# Substitutions in a nanobody against purine nucleoside phosphorylase

The target is purine nucleoside phosphorylase from Idiomarina.

Target sequence: MNVSSQHDGIIVPDWELPPNVHAAVTARAFGNLAVHVGDDPAAVLLRRRQLQRSLKLPAAITWLQQQHTNRVLRWPFKSAVGDAAYSDRPQSVCAVLTADCLPILCCSDDGKEIAAVHAGWRGLADGVLQNALASFKTPAANIRIWIGPSIGASAFEVGDDVRDAFVARHSSNAEYFLFHSGKWLADLASIAAAECLRAGVKNITKSDECTVGNNTNWYSWRKEKAAARFASIIWRN

Starting nanobody, numbered sequentially like the target: EVQLVESGGGLVQTGDSLRLSCAASGSISRIEGMAWFRQAPGKQRELVARVSLDGSTYYADFAKVRFTISRDTAKQTVYLQMSSLRPEDTAVYYCAVQGPSRIYWGQGTQVTVSS

A model of the two together, with the target as the first chain:
């Protein structure tokens, strides 16, 4: 599974999971999975079916209509308008699509609860990750978090408004902004990790991959101005 | 793992000079920039100076005349030369290193300027 996934454009995160919980990330080589971005819808739907078959998913993915909100949907859901999915049900699948925004996968240590979170700066500042963690019945100390490929500090140039929003949320967030030529370079993944730590999460893994710097492997809206997306998926039996 | 080792802080008098240094070690695949920040008691951490990979520099207004940032790329070390120090320069000075995906921070070094 792991080695052949690189040839198919499907990568297994370097992240320890309970035996009944699994995760995967698609790379650029797999192709775009977003329907709302000007790609051929038939090709996207075919790639989505291929993904589900290749992973032998226990249920079809209900893809989110992501709008940079703080809304967490409880699986199974009919209305897909939201930026995170949470499940405490067996045979369930949670997935998010990103190109620069944070894809965050969450799992309880006992393998009974999972979540996938799409967090751009606005959703993160509005509490999408806090809301996803709050959905868990398991205490934060027994939740494990994976933060996937996203726009890195070398490339995520933002204005004072973004920095002020995070500093207003928690003053210690100032340390994740490096001043650069009248603007700020933001370490968004570390802001998310710090929020998890403040919530009591002890087990946090970051991919430490920049979508702009490694654009060969990962779609980036900032670099390409194109809206292709890759998926980060967590499921359980 | 990346480690930043700051040195050169201390107690000095108004008008003195001081040179801070910060050495970066560990597995940083590429350093995109290095910077010094400072934090006085009760205040937010603020930029002092930054040097980019291409050697270009930026200084906060209070630092433009009195402070100089430089780096030694071979040693992965950044320096802050501070001249004509004033009591308002009293702060913990932090080294920051910009990697491709994240920012790394040192533990800080205290600079205290007595009147």
């Amino acid at each position: 599974m792991n080695v052949s996934s690189q040839h198919d454009g499907i990568i297994v995160p370097d992240w320890e999971l309970p035996p009944n919980v699994h995760a995967a990330v698609t790379a650029r080589a797999f192709g775009n999975l977003a329907v709302h971005v000007g790609d051929d819808p038939a090709a996207v739907l075919l790639r989505r079916r291929q993904l589900q078959r290749s992973l032998k998913l226990p249920a079809a993915i209900t893809w989110l209509q992501q709008q940079h909100t703080n809304r967490v949907l409880r699986w199974p859901f009919k209305s897909a308008v939201g930026d995170a999915a949470y499940s405490d049900r067996p045979q369930s699948v949670c997935a998010v699509l990103t190109a620069d925004c944070l894809p965050i996968l969450c799992c309880s240590d006992d393998g009974k609860e999972i979540a996938a979170v799409h967090a751009g700066w606005r959703g993160l500042a509005d509490g999408v990750l806090q809301n996803a963690l709050a959905s868990f019945k398991t205490p934060a100390a027994n939740i494990r978090i994976w933060i996937g490929p996203s726009i890195g500090a070398s490339a995520f140039e933002v204005g004072d408004d973004v920095r002020d929003a995070f500093v207003a949320r928690h003053s210690s967030n100032a340390e994740y902004f490096l001043f650069h030529s009248g603007k700020w370079l933001a370490d968004l993944a570390s802001i998310a990790a710090a929020e998890c730590l403040r919530a009591g999460v002890k087990n946090i893994t970051k991919s430490d991959e920049c979508t702009v710097g490694n654009n060969t492997n990962w779609y980036s809206w900032r670099k390409e101005k194109a809206a292709a997306r890759f998926a980060s998926i967590i499921w359980r039996n | 793992e990346v480690q930043l080792v700051e040195s050169g802080g201390g107690l000095v008098q108004t008008g003195d000079s001081l040179r801070l240094s910060c050495a970066a070690s560990g597995s940083i695949s590429r350093i995109e920039g290095m910077a010094w920040f400072r934090q006085a008691p009760g205040k937010q951490r603020e930029l002092v100076a930054r040097v980019s990979l291409d050697g270009s520099t930026y200084y906060a207004d209070f630092a433009k005349v009195r402070f100089t940032i430089s780096r030694d790329t071979a040693k992965q070390t950044v320096y802050l030369q501070m001249s004509s120090l004033r009591p308002e320069d009293t702060a913990v000075y932090y080294c920051a290193v910009q990697g491709p995906s994240r920012i790394y921070w040192g533990q800080g070094t205290q600079v205290t300027v007595s009147s």

All structures and binding changes here are computed by a model that scores predicted interfaces; none is measured.

## I103V

What happens when the binder's I103, in CDR3, becomes valine? The isoleucine packs against target A153, F177, L178 and D187, and its backbone hydrogen-bonds to D187.

The variant is far inferior by the score and has no reliable pose. Valine is one carbon shorter and may not reach far enough into this largely nonpolar patch. The starting sequence remains the working design.

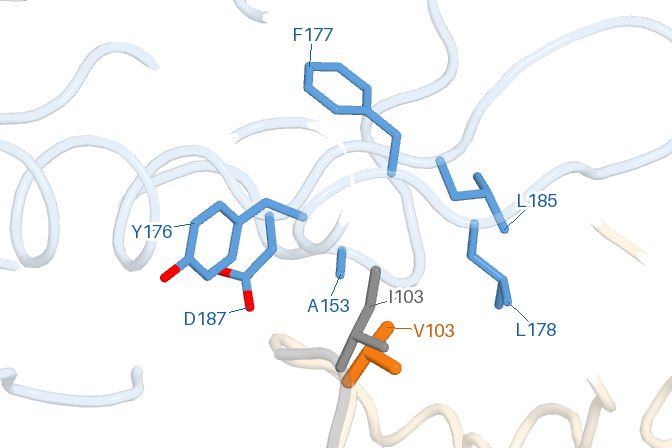
I103V overlaid on the earlier pose near target F177, L178 and D187, with the old side chain gray, the new one orange and target residues blue. Dashes in these pictures mark polar contacts in a single prediction; the text goes by what most predictions agree on, which may be fewer bonds.

## R50N and S101L

How do R50N in CDR2 and S101L in CDR3 fare together? The binder's R50 rests on target L178 and H180. Its S101 hydrogen-bonds to the backbones of target A153 and D208.

The predicted effect is positive, and this becomes the working design. N50 packs on target F179 and hydrogen-bonds to its backbone. L101 keeps the backbone bond to A153 and lies across target D208, E209 and C210. Elsewhere, binder D54 gains a bond to target S181, while I103 loses some packing. Either the new strand contact or leucine's broader surface could explain the gain.

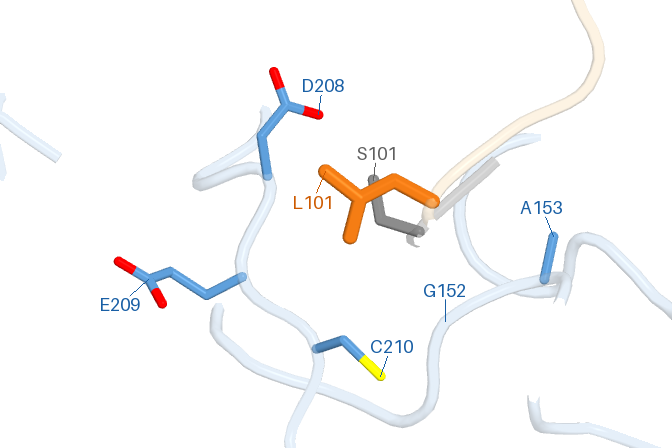
S101L beside target A153, D208, E209 and C210.

## S52T and L101R

What follows from S52T with L101R? The binder's S52, in CDR2, touches target H180, while its L101 covers target D208 through C210.

By the score the pair is far inferior, and the model cannot place it confidently. Arginine might seem suited to the acidic D208 and E209, but nonpolar packing may matter more there. Threonine could also crowd H180.

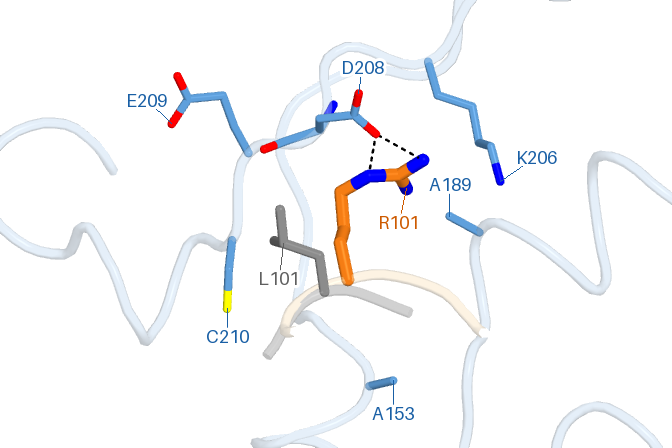
L101R near target D208, E209 and C210.

## D54G and I103L

What does D54G do alongside I103L? The binder's D54, in CDR2, hydrogen-bonds to target S181, and its I103 now sits against target Y176 and L178.

The predicted effect is negative. G54 makes no lasting contact, binder S56 loses its bond to the backbone of S181, and L103 packs only on L178. Losing the polar links to that target loop is a plausible cause, though this pair cannot establish it.

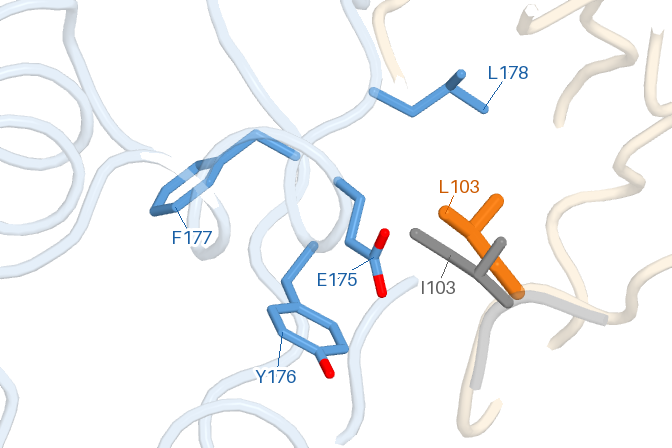
I103L beside target Y176 and L178.

## N50L and R102P

Where do N50L and R102P lead? The binder's N50 bonds to the backbone of target F179. Its R102, in CDR3, forms a salt bridge with target D208 while lying near the like-charged K206.

This variant is far inferior by the score, with no dependable pose. Leucine cannot make asparagine's hydrogen bond, and proline removes the charge while constraining the loop. Either could be responsible.

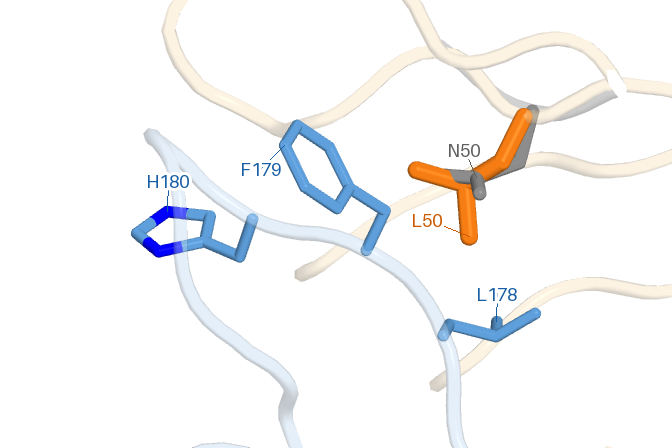
N50L overlaid on the earlier pose near target L178, F179 and H180.

## N50Q and G99N

What about N50Q with G99N? The binder's N50 holds target F179, and its G99, in CDR3, only grazes target S154.

The predicted effect is strongly negative, and the placement becomes uncertain. Glutamine keeps the amide but may overshoot the F179 backbone, while asparagine may be too bulky at position 99.

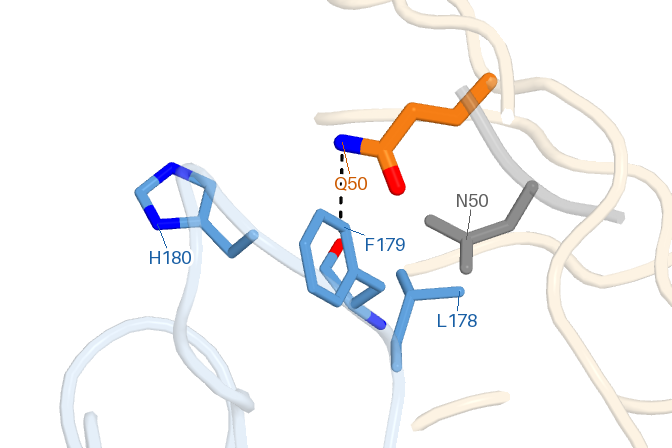
N50Q beside target L178, F179 and H180.

## Y58W and G99A

How does the model respond to Y58W and G99A? The binder's Y58, in CDR2, packs on target F179 and W184, and its G99 lies at the edge of target S154.

The variant is about level by the score, so the working design stays. W58 meets the same two aromatic residues, A99 brushes target A153 and S154, and binder A35 gains contact with target L178. A large ring apparently serves in either form.

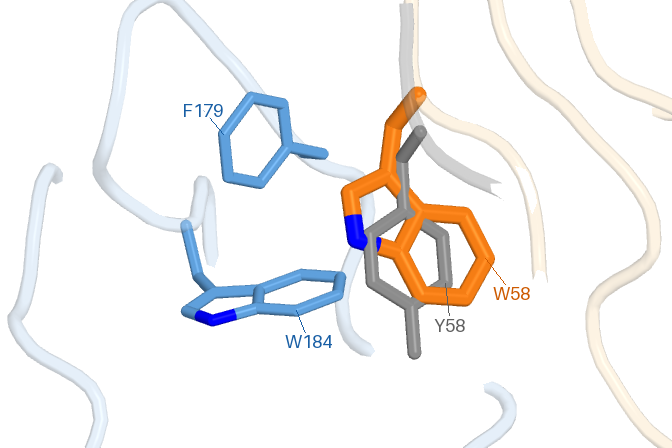
Y58W against target F179 and W184.

## I103L

What does I103L do alone? The binder's isoleucine contacts target Y176 and L178.

The predicted effect is neutral, and I103 is retained. Leucine keeps only the L178 contact, yet seems large enough for the site. This points to D54G as the likelier source of the loss when the two were paired.

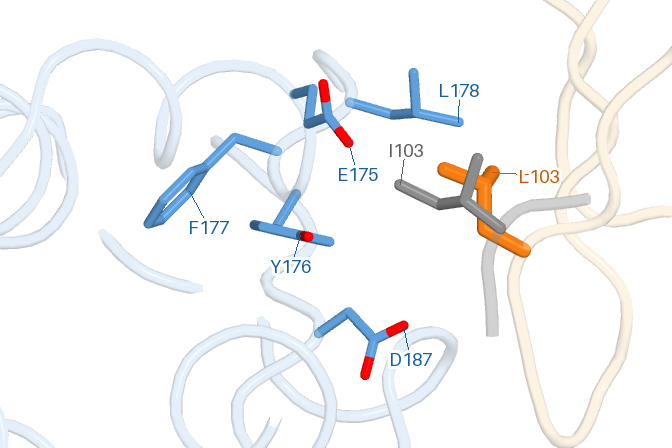
I103L near target Y176, L178 and D187.

## N50R and S52D

What comes of restoring arginine with N50R while adding S52D? The binder's N50 engages target F179, and its S52 lies against target H180.

The result is far inferior by the score, and no convincing pose emerges. Arginine was accommodated in the starting design, so its presence alone is an incomplete explanation. Giving up asparagine's bond and placing a charge beside H180 may both contribute.

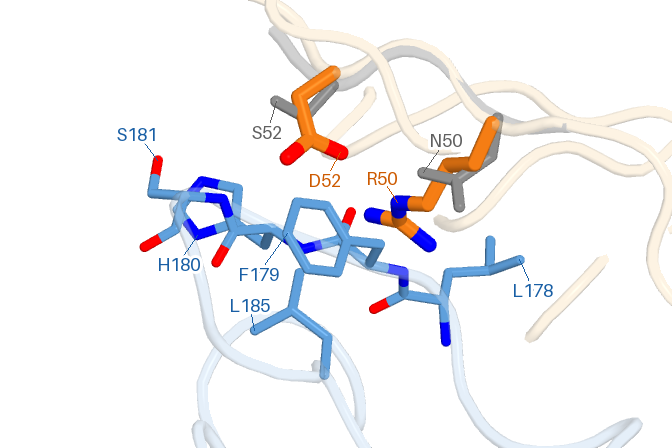
N50R and S52D overlaid on the earlier pose near target F179, H180 and S181.

## N50S and Y58F

How do N50S and Y58F play out? The binder's N50 and Y58 both touch target F179, and Y58 also meets W184.

The predicted effect is strongly negative, leaving the pose unresolved. Serine may be too short to reach the F179 backbone. Phenylalanine preserves the ring, but a role for the lost hydroxyl cannot be excluded.

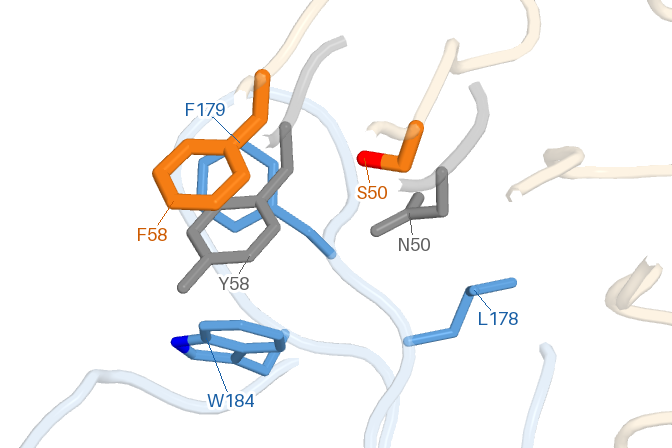
Y58F and N50S beside target L178, F179 and W184.

## Y58I

What happens with Y58I alone? The binder's tyrosine lays its ring against target F179 and W184.

Isoleucine is far inferior by the score and yields no trustworthy pose. Since tryptophan was tolerated, this patch probably needs a broad aromatic face, which a branched aliphatic side chain cannot supply.

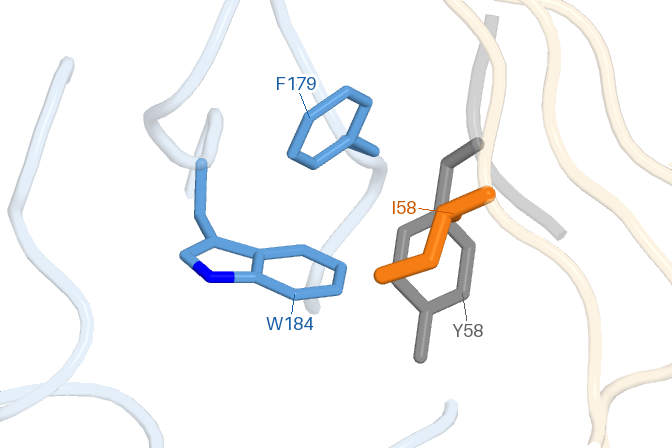
Y58I beside target F179 and W184.

## N50R and L101R

What do two arginines, N50R and L101R, bring? The binder's N50 bonds to target F179, and its L101 spans target D208, E209 and C210.

The predicted effect is sharply negative, with no settled placement. Both residues from the earlier gain are replaced by long, charged chains that may fit less closely. Their separate costs remain unknown.

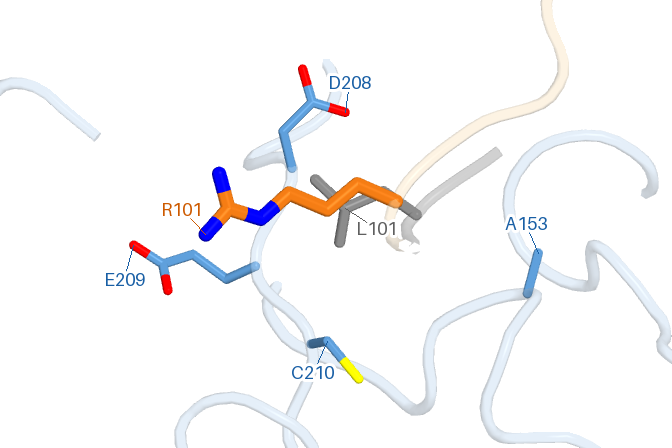
L101R overlaid on the earlier pose near target D208, E209 and C210.

## Y58E and I103L

How does Y58E fare with I103L? The binder's Y58 contacts target F179 and W184, and its I103 contacts target Y176 and L178.

By the score this is far inferior, and the model finds no firm pose. I103L was neutral alone, so suspicion falls on glutamate, which puts a charge where two target rings had an aromatic partner.

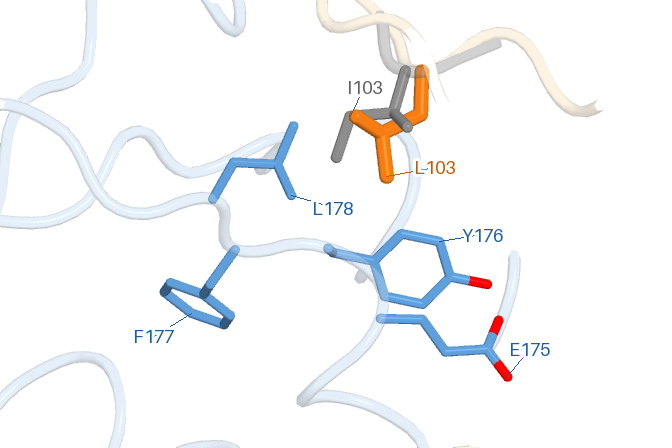
I103L overlaid on the earlier pose near target Y176, F177 and L178.

## Q98S

What does Q98S change in CDR3? The binder's glutamine packs against target A153 and L178.

The variant is superior by the score and becomes the working design. S98 only lightly touches target A153, S154, L178 and L185. Backbone bonding to S154 passes from binder P100 to G99, binder E32 reaches L185, and binder S52 bonds to the backbone of target S181. The smaller side chain probably lets the surrounding loops settle more favorably.

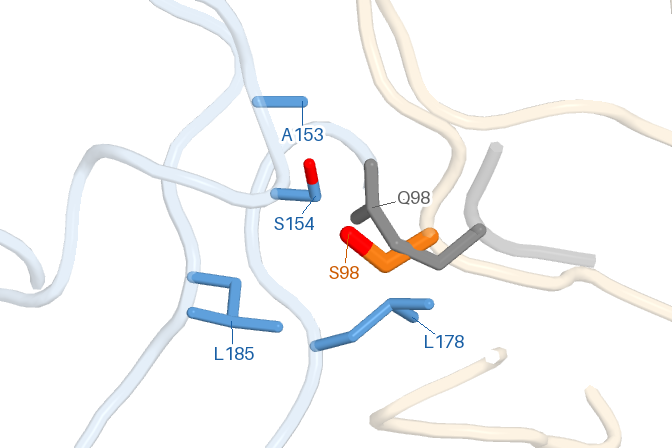
Q98S among target A153, S154, L178 and L185.

## G99A and R102V

What results from G99A with R102V? The binder's G99 now shares a backbone hydrogen bond with target S154, and its R102 pairs with target D208 near K206.

The predicted effect is strongly negative, and the pose is no longer reliable. The lost salt bridge is a likely cause, as it may have been with R102P. However, A99 was tolerated only before position 99 gained its backbone bond, so it could also contribute.

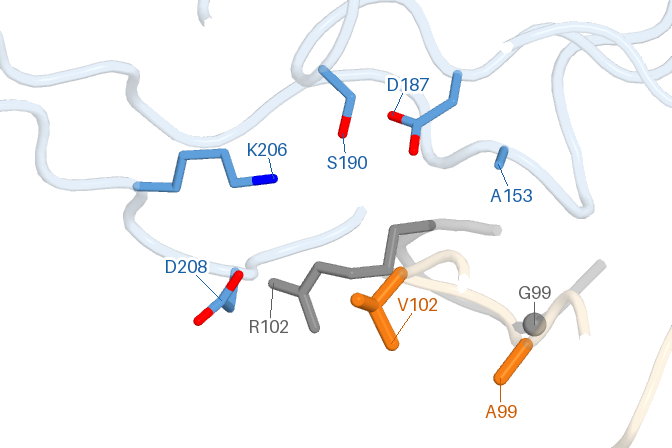
R102V and G99A near target A153, K206 and D208.

## G33A and S98A

What do the alanines of G33A and S98A do? The binder's G33, in CDR1, skims target L178 and F179, while its S98 makes faint contacts with target A153, S154, L178 and L185.

The pair is superior by the score and is carried forward. A33 packs on L178 and A98 on L185. Binder Q44 gains contact with target S171, while E32 loses L185 and P100 loses a backbone bond to A153. Small nonpolar groups plausibly suit the two target leucines, though neither substitution is tested alone.

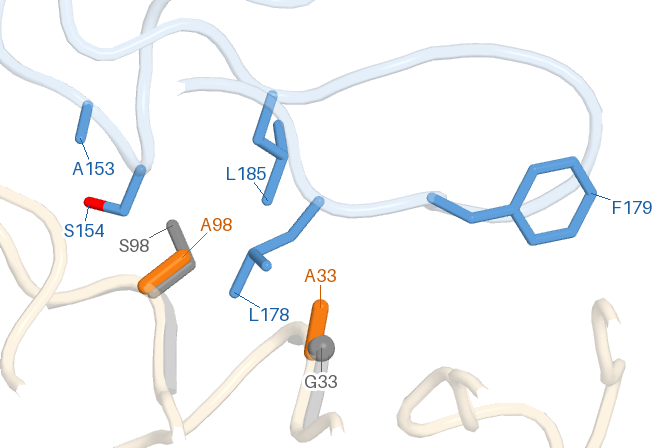
S98A and G33A beside target L178, F179 and L185.

## What the predictions favor

The best design carries G33A, R50N, Q98A and S101L. It is far superior to the start by the score, and its interface is predicted with confidence.

Final sequence: EVQLVESGGGLVQTGDSLRLSCAASGSISRIEAMAWFRQAPGKQRELVANVSLDGSTYYADFAKVRFTISRDTAKQTVYLQMSSLRPEDTAVYYCAVAGPLRIYWGQGTQVTVSS

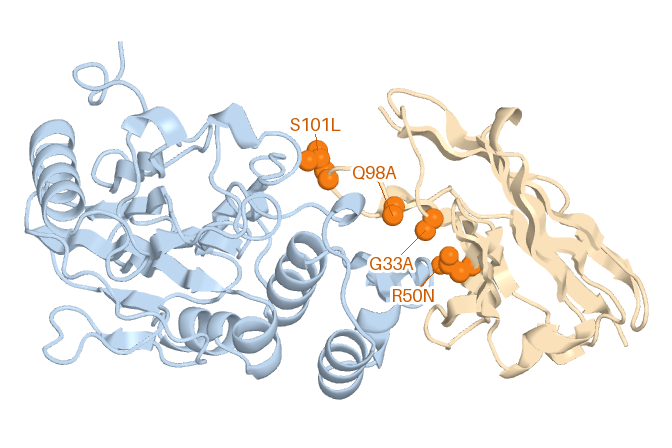
The final complex, with the target pale blue, the binder pale orange and the side chains that differ from the start as orange spheres.

The predictions favor a binder that follows the target strand from F177 to H180 and covers its nonpolar side chains. That means alanines at binder positions 33 and 98 against target L178 and L185, isoleucine or probably leucine at 103, and tyrosine or tryptophan at 58 against target F179 and W184.

Polar contacts frame this core: binder N50 to the F179 backbone, S52 and D54 to target S181, G99 to target S154, and R102 to target D208. Leucine at 101 covers target D208 through C210, and the framework's R45 forms a salt bridge with target E175.

The clearest things to avoid are valine at 103, a nonaromatic residue at 58 and a side chain as long as glutamine at 98. Replacing N50, S52, D54, L101 or R102 also looks unfavorable, although that evidence comes entirely from paired substitutions.